The target is an anti-sigma factor antagonist from Flavobacteriales.

Target sequence: MNLKFSTIIEGDCSIVMLSGKILSDGDIEGLSNHIDQLTNWKVIFDLSQLSHINSSGISVFVKTMTKCRINHGDLMITNPNKMISQLFEITKMNEVFTIQNSNEAALNQFK

Starting nanobody, numbered sequentially along the chain: QVQLVESGGGSVQAGGSLRLSCAASGYSLSKYEVAWFRQAPGKGDERVAVIIGIVGIANYADSVKGRFTISQDNAKNTVYLQMNSLKPEDTALYYCASQLPKSPPNDYENWGQGTQVTVSS

The two are predicted to dock like this:
């Protein structure tokens, strides 16, 4: 397993902190199972400790966004590194995700 | 200028199928999030399906998962809702809405007027 994650609750928001790398089906399945257990659908994926993501990981992020919206919430992305930001631009994910430069900015946008 | 127009509603017996269309004019749906909502008599709106046009990724409410499929045809600038195994509780006014995916949640910019679906037992 190359991915670690943990969740902090701030009000009605879940901040899911991702660290390491999203490389394998096991990394993706573990994250998906964790998301399925969330009780707050205003979700922040904090990427500040995430060094790499593959295309399957991006698809899980989009599926999470749609799941949040169906459940009257949303997904926001914070703190992608330069390489992940460039991947988002190439794949046009900067047109899909709401990306903020801090968790505080994302929390304020949920208000 | 910009419009969403639904079609394909009607009456069908339980167990039947219908295919709804949501056609856009004045803008391209390929960059948009498109959702299908339904409003049953005396109930609030339910978002039953959503598709993110850029990537073609969709999701569904639990009440319709496995029975409904949302899809997009960019050449026709149209989003479809294929509804199979219909039940009387699926009776509702169905309408589509769109927004850019980065828009604030729950603030859809363009709405159709809806198409009625009636499912009899």
């Amino acid at each position: 397993m190359n991915l670690k994650f943990s969740t902090i609750i701030e009000g009605d928001c879940s901040i899911v902190m991702l660290s390491g790398k999203i490389l394998s089906d096991g990394d993706i399945e573990g994250l998906s199972n964790h998301i399925d257990q969330l009780t707050n659908w205003k979700v922040i994926f904090d990427l500040s400790q995430l060094s790499h993501i593959n295309s399957s990981g991006i698809s899980v992020f989009v599926k999470t966004m749609t799941k949040c919206r169906i459940n009257h919430g949303d997904l926001m992305i914070t703190n992608p590194n330069k390489m992940i930001s460039q991947l988002f631009e190439i794949t046009k994910m900067n047109e899909v995700f709401t990306i903020q430069n801090s968790n505080e900015a994302a929390l304020n946008q949920f208000k | 200028q910009v419009q969403l127009v639904e079609s394909g509603g009607g009456s069908v017996q339980a167990g039947g199928s219908l295919r709804l269309s949501c056609a856009a004019s004045g803008y391209s749906l390929s960059k948009y999030e498109v959702a299908w909502f339904r409003q049953a008599p005396g109930k609030g709106d339910e978002r039953v399906a959503v598709i993110i046009g850029i990537v073609g990724i969709a999701n569904y409410a639990d009440s319709v998962k496995g029975r409904f499929t949302i899809s997009q045809d960019n050449a026709k600038n149209t989003v479809y809702l294929q509804m199979n195994s219909l039940k009387p509780e699926d009776t509702a006014l169905y309408y589509c809405a769109s927004q850019l995916p980065k828009s604030p949640p729950n603030d859809y910019e363009n709405w159709g007027q809806g198409t009625q679906v009636t499912v009899s037992s």

All structures and binding outcomes here are computational predictions, and none has been measured.

## Design 1: P101I+K102H

In the binder's CDR3, Pro101 hydrogen-bonds through its backbone to target Arg69 and rests against Val96. Binder Lys102 bonds to the target's Asn94 backbone and lies along Glu95, Val96 and Phe97. With P101I+K102H, predicted association deteriorates sharply. No reliable complex emerges, perhaps because the loop needs proline's rigidity, lysine's reach or both.

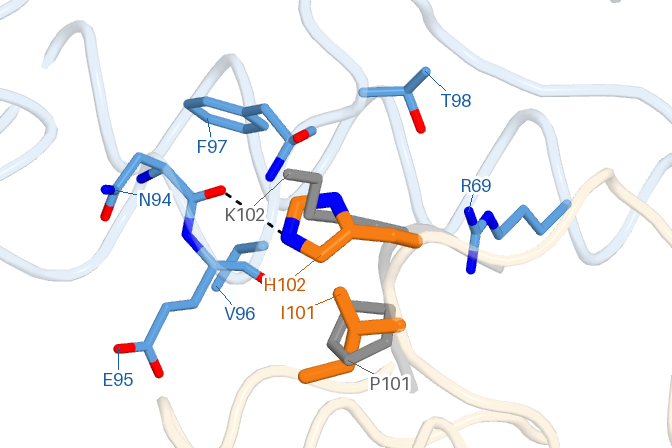
P101I+K102H near target Arg69 and Asn94 to Thr98, with old side chains gray, new ones orange and target residues blue. These views use one predicted model apiece and draw its polar contacts as dashes; only those that persist from model to model count as bonds in the text.

## Design 2: I54L

Binder Ile54, in CDR2, sits against target Glu95 and Val96. The I54L variant is predicted to perform better than the starting nanobody and becomes the working design. Leucine keeps Val96 and trades Glu95 for Lys92. Branching farther from the backbone, it may fit this edge of the site more comfortably.

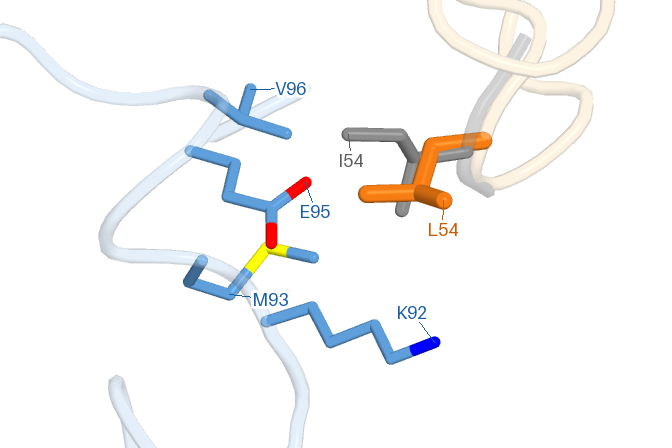
I54L beside target Lys92, Met93, Glu95 and Val96.

## Design 3: K31H+E33W+K102H+P105H

In the binder's CDR1, Lys31 grazes target Glu95 and Glu33 forms a salt bridge with Arg69. In CDR3, Lys102 meets target Asn94 to Val96, and Pro105 meets Asp74. Carrying all four substitutions, the binder is severely impaired in predicted binding. Its placement becomes uncertain. Losing the salt bridge is a plausible cause, but the substitutions cannot be separated.

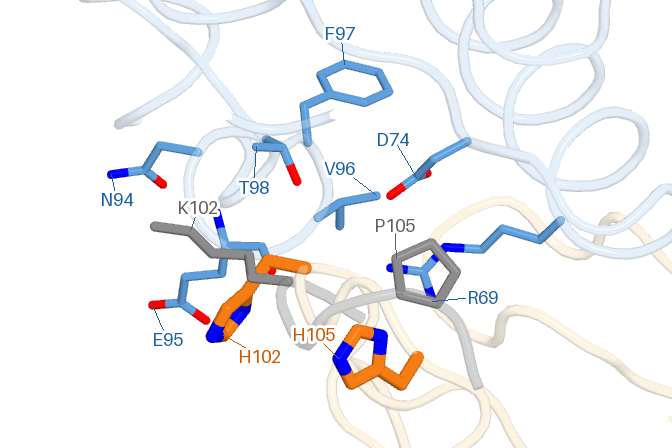
K102H and P105H with target Arg69, Asp74 and Asn94 to Thr98.

## Design 4: Q99K+S103R+P104L+N106D

Within the binder's CDR3, Gln99 brushes target Arg69, Ser103 bonds to it through the backbone, and Pro104 and Asn106 make no lasting contact. If these substitutions were made, binding would probably improve, so all four enter the working design.

Binder Pro105 now leans on target Arg69, and Leu104 skims Gln109, while Asp106 stays free. However, Arg103 loses the hydrogen bond and Lys99 puts a positive charge near Arg69. A better-seated loop might outweigh these costs, though no single substitution can take the credit.

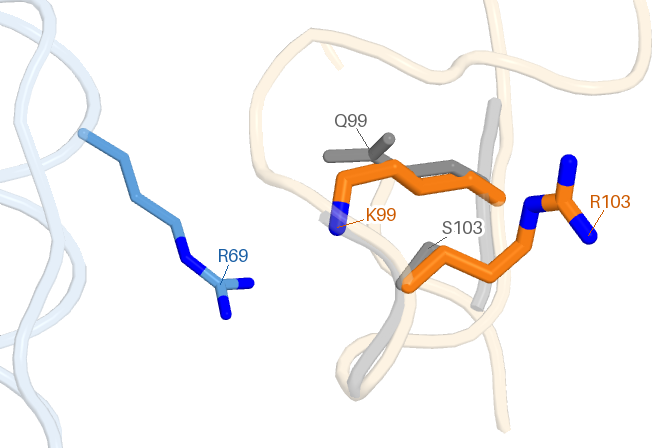
Q99K and S103R near target Arg69.

## Design 5: Y32K

Binder Tyr32, in CDR1, has no persistent target contact. For the Y32K variant, predicted affinity stays about level. Lysine finds no partner either, which likely explains the indifference. The working design keeps tyrosine.

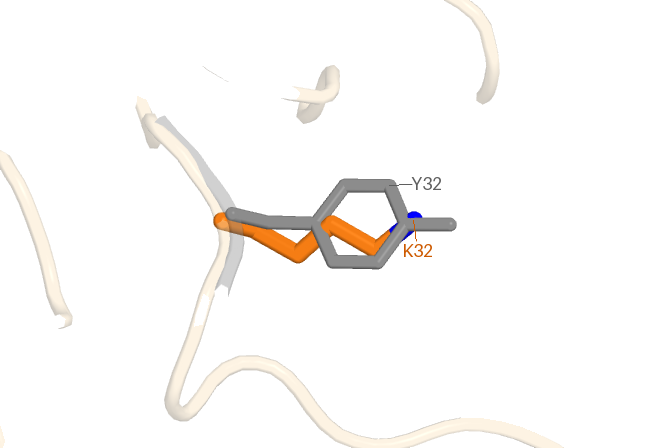
Y32K, with no target residue near enough to draw.

## Design 6: I57F

Binder Ile57, in CDR2, nestles against Ser59, Val62 and Lys63 on a target helix. With I57F, modelled association weakens drastically. The nanobody has no dependable position on the target, suggesting that a rigid aromatic ring is too large or wrongly shaped for this spot.

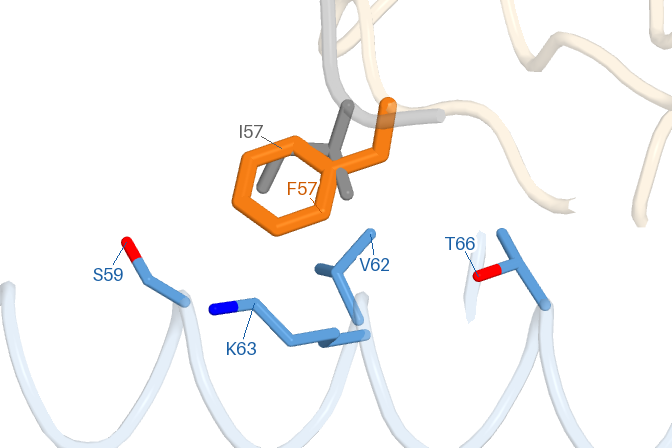
I57F beside target Ser59, Val62, Lys63 and Thr66.

## Design 7: E33N+P101Q

Binder Glu33 and Pro101 both engage target Arg69, by salt bridge and backbone hydrogen bond respectively, and Pro101 also touches Val96. The E33N+P101Q variant is predicted to perform far worse than the working design. No convincing complex forms. Asparagine lacks the negative charge and glutamine lacks the constraining ring, so either could loosen the hold on Arg69.

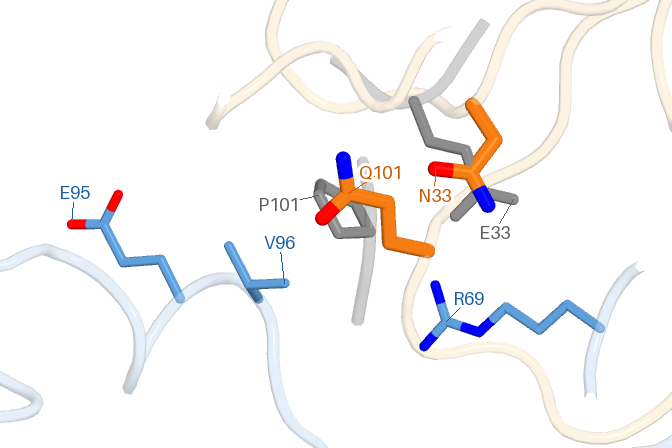
E33N+P101Q around target Arg69, Glu95 and Val96.

## Design 8: L54I

Binder Leu54 lies against target Lys92 and Val96. Carrying L54I, the binder is impaired in predicted binding, so leucine stays. Isoleucine retains only Val96. This mirrors Design 2 with a different CDR3 and supports the idea that shape matters here, since the two residues are isomers.

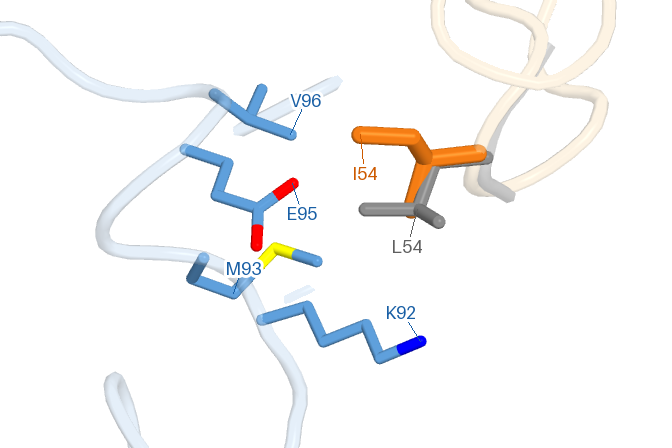
L54I with target Lys92, Met93, Glu95 and Val96.

## Design 9: A58T+P105I

The backbone of binder Ala58, in CDR2, bonds to target Lys63, while Pro105 rests on Arg69 and Asp74. If A58T+P105I were made, binding would probably be badly compromised. The model cannot place this variant with confidence. Both new residues branch close to the backbone, and either might distort its loop.

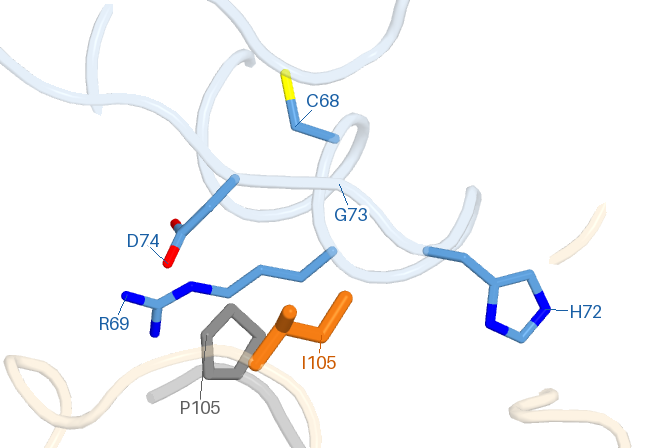
P105I near target Arg69, Gly73 and Asp74.

## Design 10: A58S

Binder Ala58 contributes its backbone hydrogen bond to target Lys63. For the A58S variant, computed affinity remains about level, and the working design is unchanged. Serine preserves the bond, as one might expect when a small side chain changes but the main chain makes the contact.

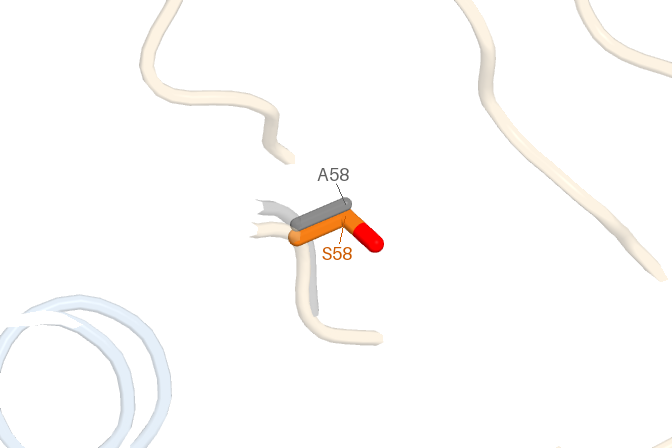
A58S, with no target residue within drawing range.

## Design 11: G53V+A58S

In the binder's CDR2, Gly53 has no regular target partner and Ala58 bonds to target Lys63. With G53V+A58S, predicted association improves, and both join the working design.

Ser58 keeps the bond, Val53 makes no lasting contact, and binder Val55 loses touch with target Met93, so the contacts do not explain the gain. Because A58S alone was neutral, G53V is implicated, by itself or together with serine. Replacing a flexible glycine may steady the loop.

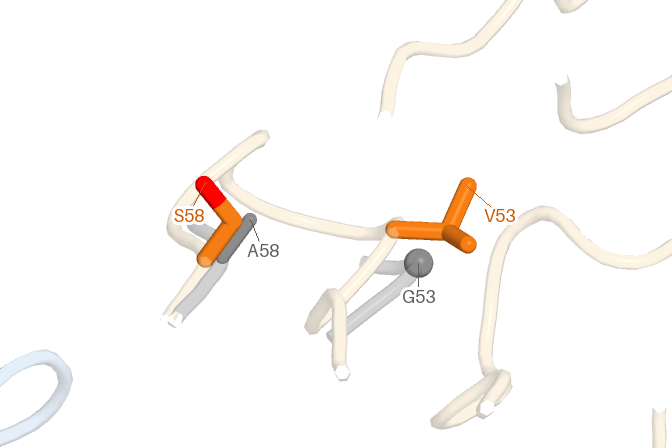
G53V+A58S, with no target residue close enough to show.

## Design 12: I52T+L54I+N59G+K99L

Binder Ile52 covers target Val62, Met65 and Thr66, while Leu54 now only skims Lys92, Met93 and Val96. Binder Asn59 hydrogen-bonds to target Thr66 and the Lys63 backbone and touches Lys67, and Lys99 sits near Arg69. This variant is predicted to perform much worse than the working design. No trustworthy arrangement appears. Threonine offers less nonpolar surface and glycine has no side chain to bond with, so a weakened grip on the helix is plausible, although the other substitutions may contribute.

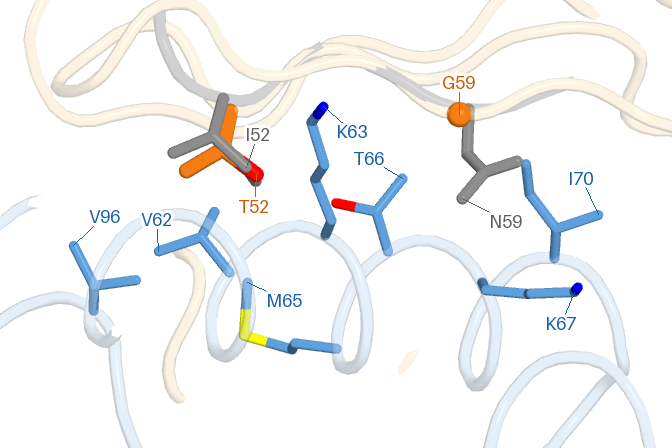
I52T and N59G against target Val62, Lys63, Met65, Thr66 and Lys67.

## Design 13: Y32K+G56S

Neither Tyr32 in the binder's CDR1 nor Gly56 in CDR2 touches the target consistently. Carrying Y32K+G56S, the binder is essentially unchanged in predicted binding, and neither substitution is kept. The new residues also lack partners. Binder Lys31 gains a salt bridge with target Glu95, but such pairs often add little when exposed to water.

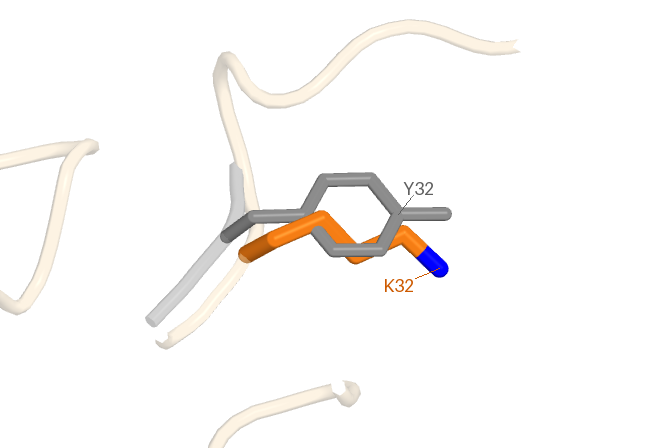
Y32K, with no target residue drawn nearby.

## Design 14: K99W

Binder Lys99 holds its positive charge close to target Arg69. If K99W were made, binding would probably be compromised. Tryptophan removes the like-charge pairing but only grazes Arg69. Meanwhile, binder Pro105 loses target Arg69 and Asp74, and binder Asn59 loses its bond to the Lys63 backbone. The bulky ring may be pushing neighboring contacts out of place.

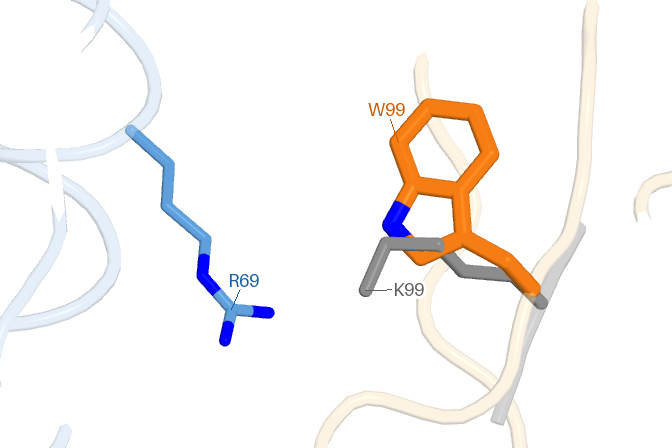
K99W beside target Arg69.

## Design 15: E33W+R103H

Binder Glu33 pairs with target Arg69, which binder Arg103 touches only lightly. For the E33W+R103H variant, predicted affinity falls steeply, and no well-defined complex remains. Every design replacing Glu33 fares this way, which points toward the salt bridge, although each also carries other substitutions.

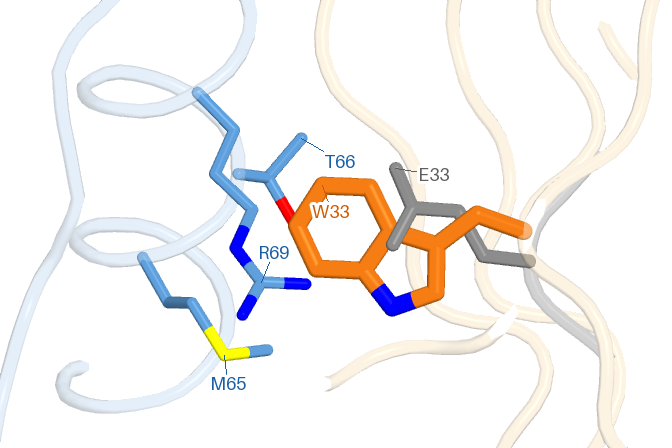
E33W near target Met65, Thr66 and Arg69.

## Design 16: S28T

Binder Ser28, in CDR1, makes no sustained target contact. With S28T, predicted association seems to hold. Threonine likewise stays clear of the target, so its extra methyl group probably matters little. Serine is retained.

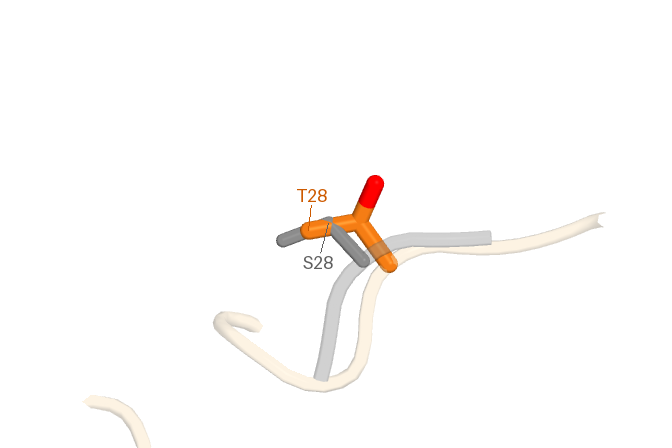
S28T, with no target residue close enough to appear.

## What the predictions favor

The best overall is Design 11, carrying G53V+I54L+A58S+Q99K+S103R+P104L+N106D. It has a confidently modelled interface and is predicted to bind far better than the starting nanobody.

Final sequence: QVQLVESGGGSVQAGGSLRLSCAASGYSLSKYEVAWFRQAPGKGDERVAVIIVLVGISNYADSVKGRFTISQDNAKNTVYLQMNSLKPEDTALYYCASKLPKRLPDDYENWGQGTQVTVSS

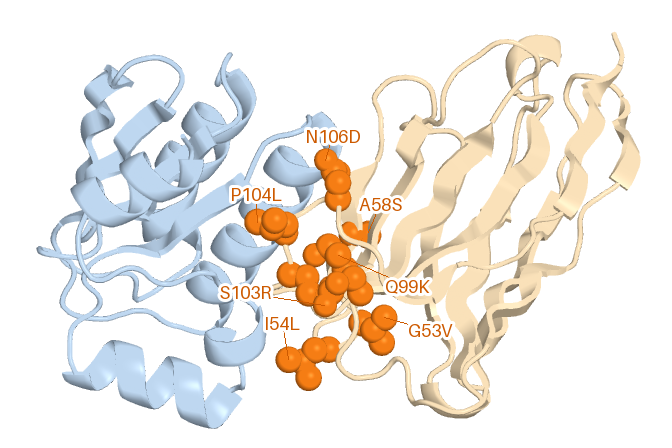
The final complex, with the target pale blue, the binder pale orange and side chains that differ from the start as orange spheres.

The predictions favor a binder that surrounds target Arg69. Binder Glu33 supplies a negative charge, Pro101 a backbone hydrogen bond and Pro105 a packing surface that extends to Asp74. Framework Arg47 bonds to the Arg69 backbone and touches Ile70. Nearby, binder Lys102 reaches the target's Asn94 backbone and lies along Glu95 and Val96. Support for keeping Glu33, Lys102 and the prolines comes from combined substitutions, so their individual importance is uncertain.

Along the target helix from Ser59 to Lys67, the models favor aliphatic side chains at binder positions 50, 52 and 57, hydrogen bonding from Asn59, and a small residue at 58. At the margin, leucine is preferred to isoleucine at 54, and valine at 53 appears helpful alongside Ser58. Positions 28, 32 and 56 tolerate the substitutions tried without evident gain.

The clearest things to avoid are phenylalanine at 57 and tryptophan at 99. Removing the charge at 33, replacing Pro101, Lys102 or Pro105, or stripping back Ile52 and Asn59 also looks risky for predicted binding.